Tuning a nanobody against an E. coli peptide hydroxylase

The target was an aKG-HExxH-type peptide beta-hydroxylase from Escherichia coli, possibly just one domain of it: MWITIAPFVTTDNVFSPWKGEGRNERGLLHAVYVFSNIKNFWLKVHAQSNHINDFAVKRINEIQKELSTAGHILKSDALTPEGRMLACLCLL

The binder started as this 123-residue nanobody: QVQLVETGGGLVQAGGSLRLSCVASGGISRIEVMGWFRQAPGKERDFVAGILISGGNTYYQDSVKGRFTISRDNAKNTVYLQMNSLKPEDTAVYYCKALIRSSSGYYYTDNVWGRGTLVTVSS

A model of the two together, with the target as the first chain:
């Protein structure tokens, strides 16, 4: 249950920092989940490095900015309570 | 401009209880989610519990379900973590975190951490 969305999505015209316009809330929530996990991967890589890992730091910062612009998903009526909590945890 | 301050940490015997508090100040009307994380010595910071501000829905890491309760007092802009049946493995620095809506209302642009409060559970 990666994404919990009501059976009827109310719009297909939401902004995604990864795909731009023309996505729906299901696709945006899925991307939020995927990229939050990619950020966590780079956080672990950076934490385990003996040196500052410039590539990991760059990726973490880029993904954080993208996640911040995707936060509008929390205002969507298309999310169930479970989908909203997942989005919040991923963005938190 | 949102600031979070944790209190309530301390030393407690196994099986005991503590209540942590996180007081929010500043642009608190933009807070959408608040949560607790913890970091044990030598470990990564782990999620403990979260609460949706508008709906009050709660979520818990499995290891704390049934023992910990997150709650909120909107009048005091405070989120609590009631920790019961404490175990030595609950020893950690506990951090409060908030997800904040941007001033425009279209984006979540900030994550705010508190300073942390130490919880030590002795056997």

The site was a largely helical surface running to the end of the target chain. The nanobody's Val33, Phe37, Phe47, Leu52, Tyr59 and Leu99 covered a hydrophobic patch formed by target Met85, Cys88, Leu89, Leu91 and Leu92. Its third binding loop, CDR3, also reached along the target helix around Ser68. Numbering is sequential along each chain and follows no antibody scheme.

All structures and binding changes here were predicted by computer, not measured. Each mutant was compared with the parent sequence, meaning the best design up to that point.

The first mutant, Leu99Val in CDR3, was predicted to associate less readily than the parent sequence. Leucine had rested against target Leu91 and Leu92, and valine may have been too short to fill that space. The mutant could not be placed reliably on the target.

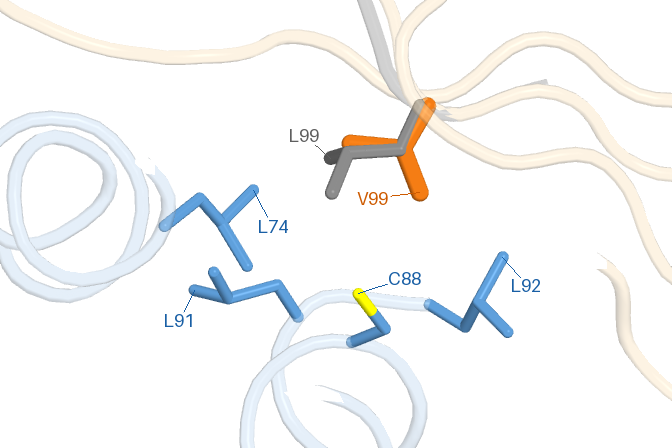
Leu99Val is shown with the old side chain gray, the new one orange, and target Leu74, Cys88, Leu91 and Leu92 blue. These views use one predicted model apiece and draw its polar contacts as dashes; the text counts only contacts that most of the models share.

Together, Leu52Gly and Tyr59Ile in CDR2 were predicted to weaken binding. The original pair had covered target Met85, Cys88 and Leu89. Shrinking both plausibly uncovered hydrophobic surface, but no dependable structure emerged, and neither mutation could be blamed alone.

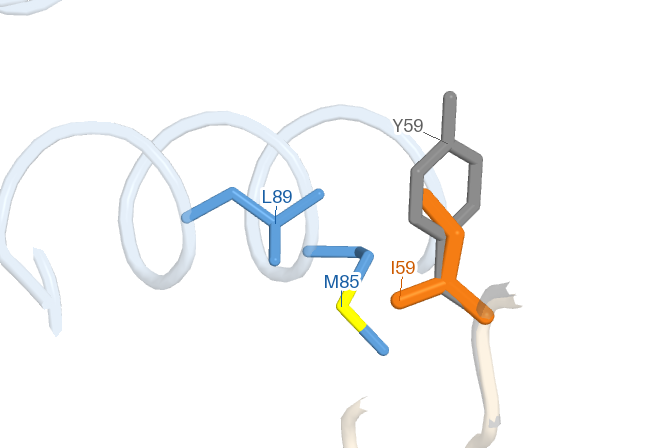
Tyr59Ile is laid onto the parent's pose beside target Met85 and Leu89.

With Leu99Ile, modelled binding appeared diminished, and the binder's placement was uncertain. Isoleucine matches leucine in size but, like valine, branches next to the backbone. This suggested that fitting against target Leu91 and Leu92 depended on shape as well as hydrophobicity.

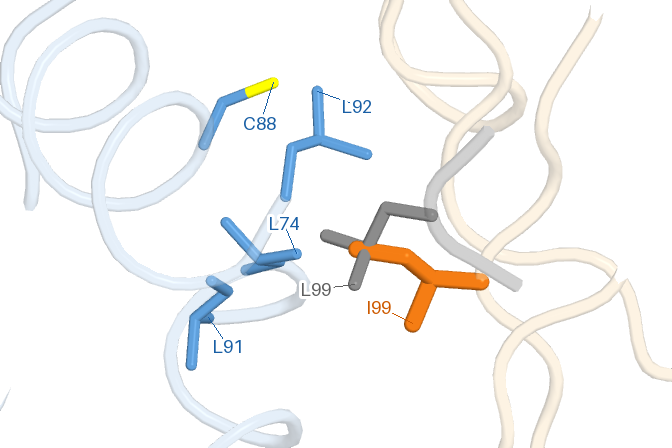
Leu99Ile is shown among target Leu74, Cys88, Leu91 and Leu92.

Gly105Lys in CDR3 greatly reinforced the predicted interaction and was carried forward. Glycine had only grazed target Lys75, and lysine found no lasting partner. The gains came nearby: binder Tyr107 met target Lys65, binder Tyr108 met target His72, and binder Thr109 formed a backbone-to-backbone hydrogen bond with target Ser68. Replacing a flexible glycine may have favored a loop shape that suited the helix.

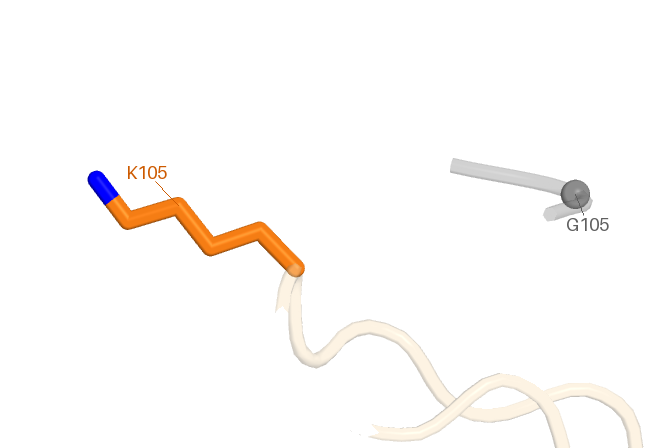
Gly105Lys is shown with the old binder laid onto the new pose and no target residue near enough to draw.

Carrying Tyr59Leu and Asn111Gly, the binder formed a far weaker predicted interaction than the parent sequence. Tyrosine had lain against target Met85 and Leu89, while the CDR3 asparagine had brushed target Gln64, Leu91 and Leu92. Lost ring packing or a looser loop could have mattered, but there was no trustworthy structure to consult.

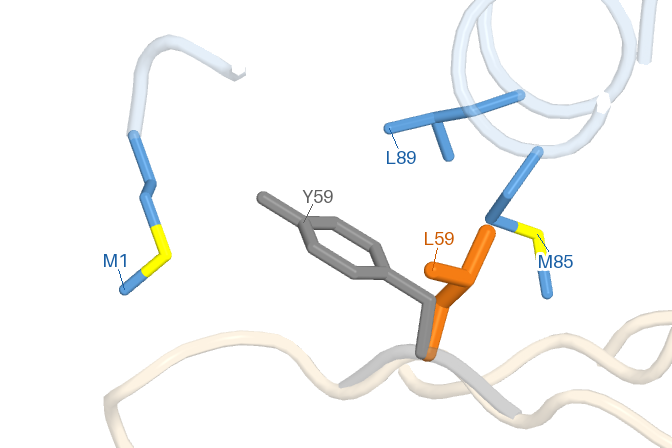
Tyr59Leu is laid onto the parent's pose near target Met1, Met85 and Leu89.

The outcome of Thr109Tyr in CDR3 was a large loss of predicted binding. Tyrosine kept the backbone bonds to target Ser68 and the contact with target Gly71, but lost the hydrogen bond from threonine's side chain to that serine's backbone. The binder shifted, separating its Tyr107 from target Lys65 and Ser68, and its Tyr59 from target Leu89. The ring may have been too bulky here.

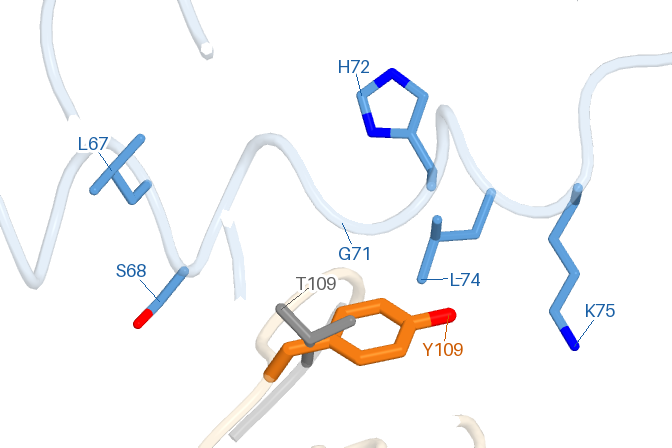
Thr109Tyr is shown beside target Leu67, Ser68, Gly71, His72, Leu74 and Lys75.

The Leu52Phe mutant was expected to associate less readily than the parent sequence. Leucine had touched target Arg84, Met85 and Cys88, and phenylalanine kept all but the methionine. A rigid, flat ring perhaps followed this surface less closely.

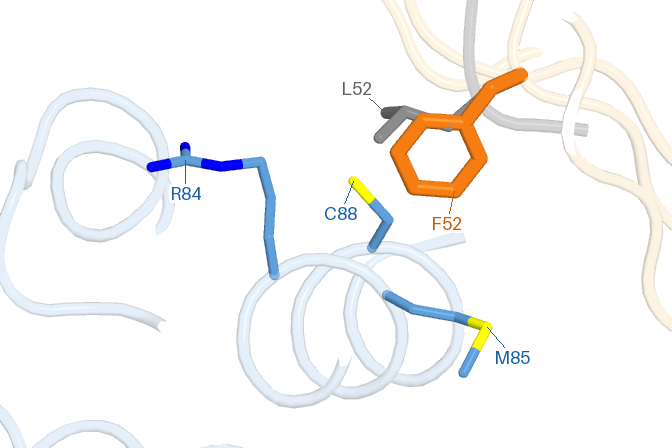
Leu52Phe is shown with target Arg84, Met85 and Cys88.

Gly50Lys in CDR2 was predicted to weaken binding. Where glycine had made no consistent contact, lysine lay against target Leu89 and Leu92 and hydrogen-bonded to the former's backbone. The cost of bringing a charge into a hydrophobic patch may have outweighed those additions.

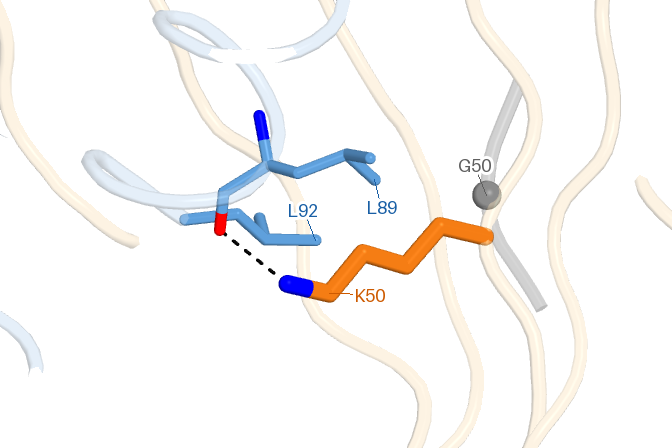
Gly50Lys is shown beside target Leu89 and Leu92.

With Asn111Thr, modelled binding appeared enhanced, and the mutation joined Gly105Lys in the parent sequence. Asparagine had only skimmed the surface, whereas threonine settled against target Leu92, probably helped by its methyl group. The gain came even though binder Lys97 now sat near the like charge of target Lys39.

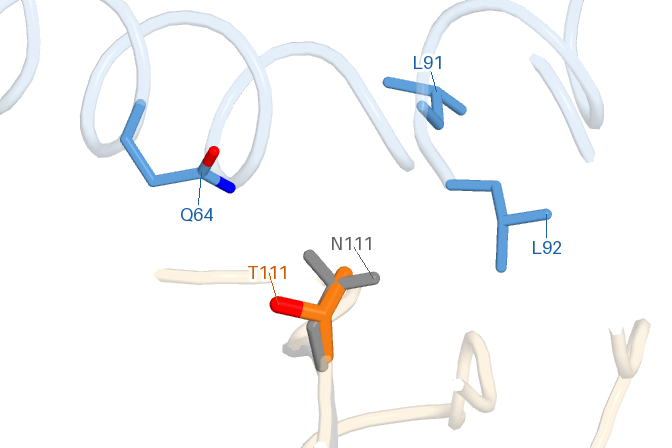
Asn111Thr is shown with target Gln64, Leu91 and Leu92.

Leu99Tyr and Tyr107Phe together severely undermined the predicted interaction, leaving no convincing arrangement of the complex. One put a large ring where leucine had met target Leu91 and Leu92. The other removed a hydroxyl from the residue facing target Lys65 and Ser68. Earlier mutants made position 99 a suspect, but the effects were not separated.

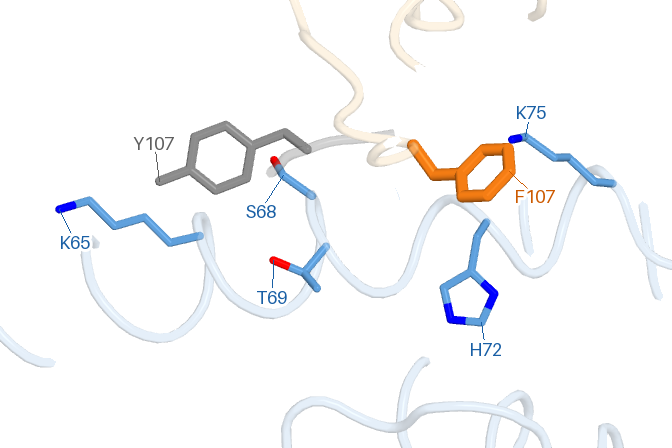
Tyr107Phe is laid onto the parent's pose near target Lys65, Ser68, Thr69, His72 and Lys75.

Carrying Gly35Ile in CDR1 and Lys97Arg in CDR3, the binder was predicted to hold the target far more weakly. Glycine had just reached target Leu92, while lysine had pressed against that leucine and hydrogen-bonded to its backbone. Larger side chains might have crowded it, though the modelled complex was too uncertain to show this.

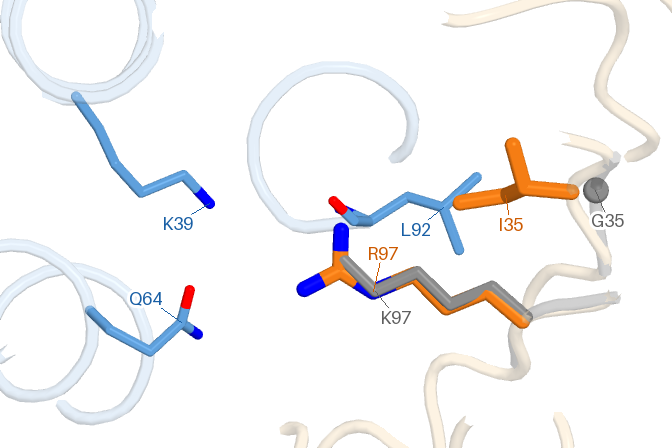
Lys97Arg and Gly35Ile are laid onto the parent's pose near target Lys39, Gln64 and Leu92.

Thr109Tyr, now tried in the parent sequence containing Thr111, again brought a large loss of predicted binding. Tyrosine retained the backbone pairing with target Ser68 and reached target Leu74. However, binder Tyr107 left target Lys65 and Ser68 for His72, and binder Arg101 approached the similarly charged target Lys75. This parent already lacked threonine's side-chain hydrogen bond, making bulk the likelier common cause.

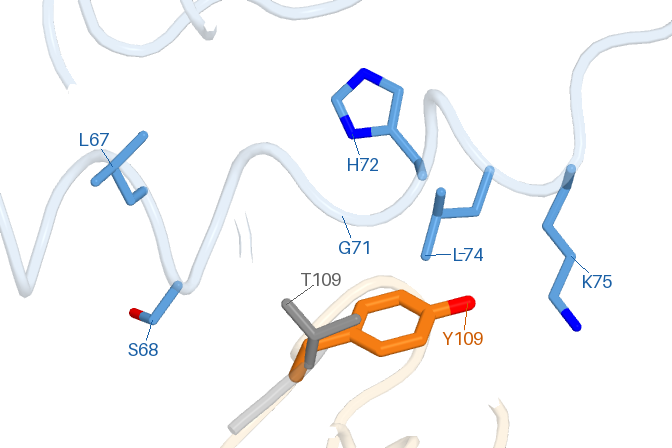
Thr109Tyr is shown with target Leu67, Ser68, Gly71, His72, Leu74 and Lys75.

The Thr111Gln mutant was computed to associate less readily than the parent sequence. Glutamine traded threonine's packing against target Leu92 for hydrogen bonds to the backbone of target Leu91 and Leu92. Since asparagine had also trailed threonine, a compact nonpolar contact seemed more useful here than an amide.

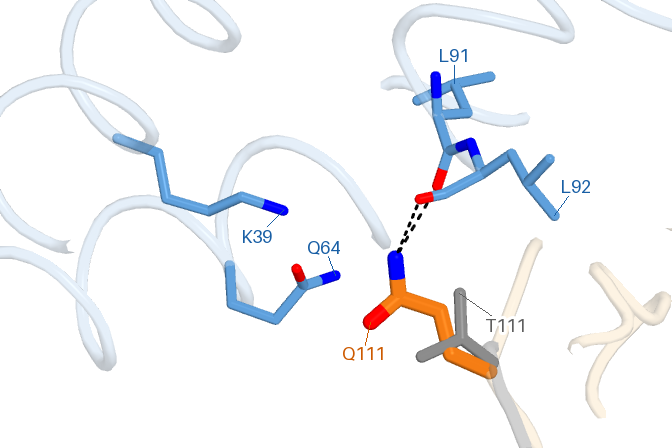
Thr111Gln is shown near target Lys39, Gln64, Leu91 and Leu92.

Tyr108Glu in CDR3 was predicted to weaken binding. Tyrosine had covered target Gly71, His72 and Lys75 and shared a backbone hydrogen bond with target Ser68. Glutamate instead leaned on target Ser68 and Thr69, while binder Tyr107 moved to target His72 and binder Glu32 reached target Leu74. With contacts both gained and lost, the cause was unclear.

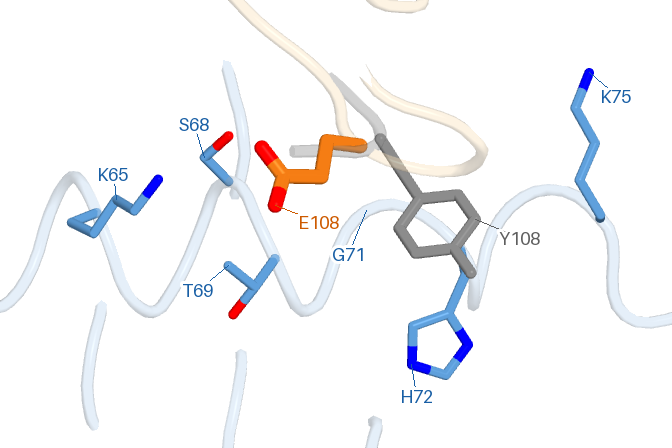
Tyr108Glu is shown beside target Lys65, Ser68, Thr69, Gly71, His72 and Lys75.

With Ala98Tyr and Tyr108Phe, both in CDR3, modelled binding appeared sharply diminished. Binder position 98 made only glancing contact with target Leu92 before and after. Phenylalanine kept target Gly71 and gained Leu91, but gave up target His72, Lys75 and the bond to Ser68. Either mutation could have rearranged the loop.

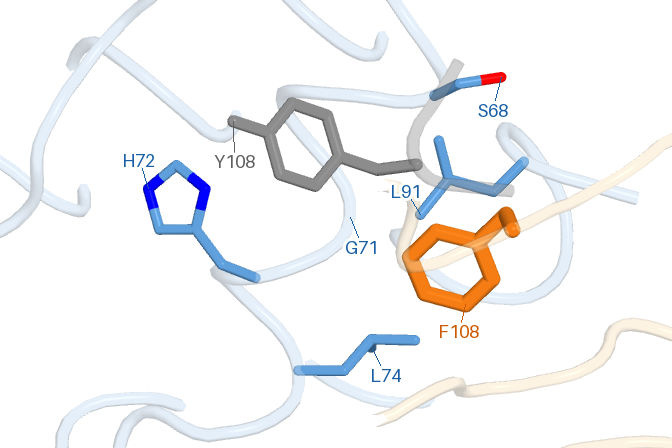
Tyr108Phe is shown with the old binder laid onto the new pose, near target Ser68, Gly71, His72, Leu74 and Leu91.

Ile31Pro in CDR1 and Tyr108Arg together reinforced the predicted interaction, and both were kept. Neither residue at binder position 31 held a steady contact. Arginine exchanged tyrosine's contacts for a hydrogen bond to target Thr69. Binder Tyr107 moved from target Lys65 and Ser68 onto Gly71 and His72, and binder Glu32 met target Leu74. Glutamate had prompted a similar rearrangement, so the advantage may have come from arginine's long hydrogen-bonding side chain, proline's stiffening of CDR1, or both.

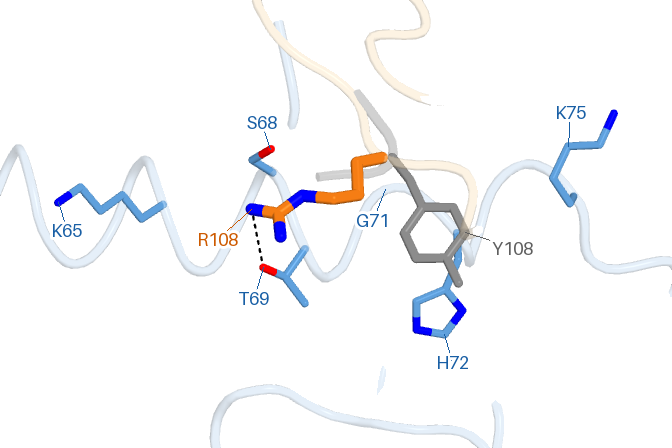
Tyr108Arg is shown beside target Lys65, Ser68, Thr69, Gly71, His72 and Lys75.

The best design combined Ile31Pro, Gly105Lys, Tyr108Arg and Asn111Thr. It was predicted to bind far better than the starting nanobody, with moderate confidence in its modelled interface. Its sequence was: QVQLVETGGGLVQAGGSLRLSCVASGGISRPEVMGWFRQAPGKERDFVAGILISGGNTYYQDSVKGRFTISRDNAKNTVYLQMNSLKPEDTAVYYCKALIRSSSKYYRTDTVWGRGTLVTVSS

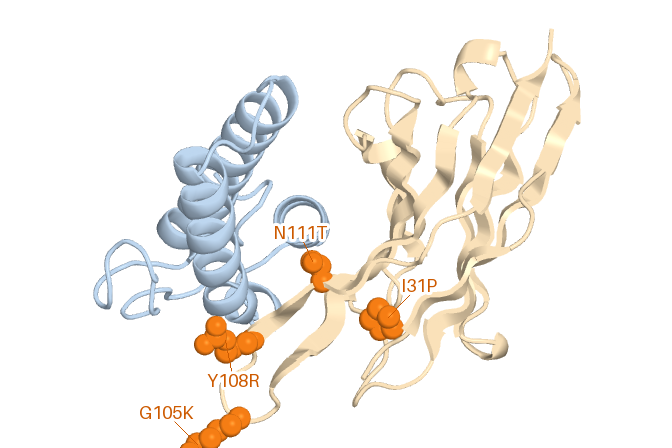
The final complex is shown with the target pale blue, the binder pale orange and the mutated side chains as orange spheres.

For this target, the predictions favored a closely fitted hydrophobic cover over the end of the chain. Binder Val33, Phe37, Phe47, Leu52, Tyr59 and Leu99 supplied it, with leucine preferred over the alternatives tried at 52 and 99. Target Leu92 was central, also receiving a hydrogen bond to its backbone from binder Lys97 and compact packing from binder Thr111.

Along the target helix from Ser68 to Lys75, the predictions favored a CDR3 with small threonine at 109 bonding through its backbone, an aromatic ring at 107, and lysine over glycine at 105, apparently for loop shape. Arginine at 108 was favored in company with proline at 31. The changes to avoid were rings at binder positions 52 and 109, lysine at 50, valine or isoleucine at 99, glutamate at 108 and amides at 111, even where they added contacts.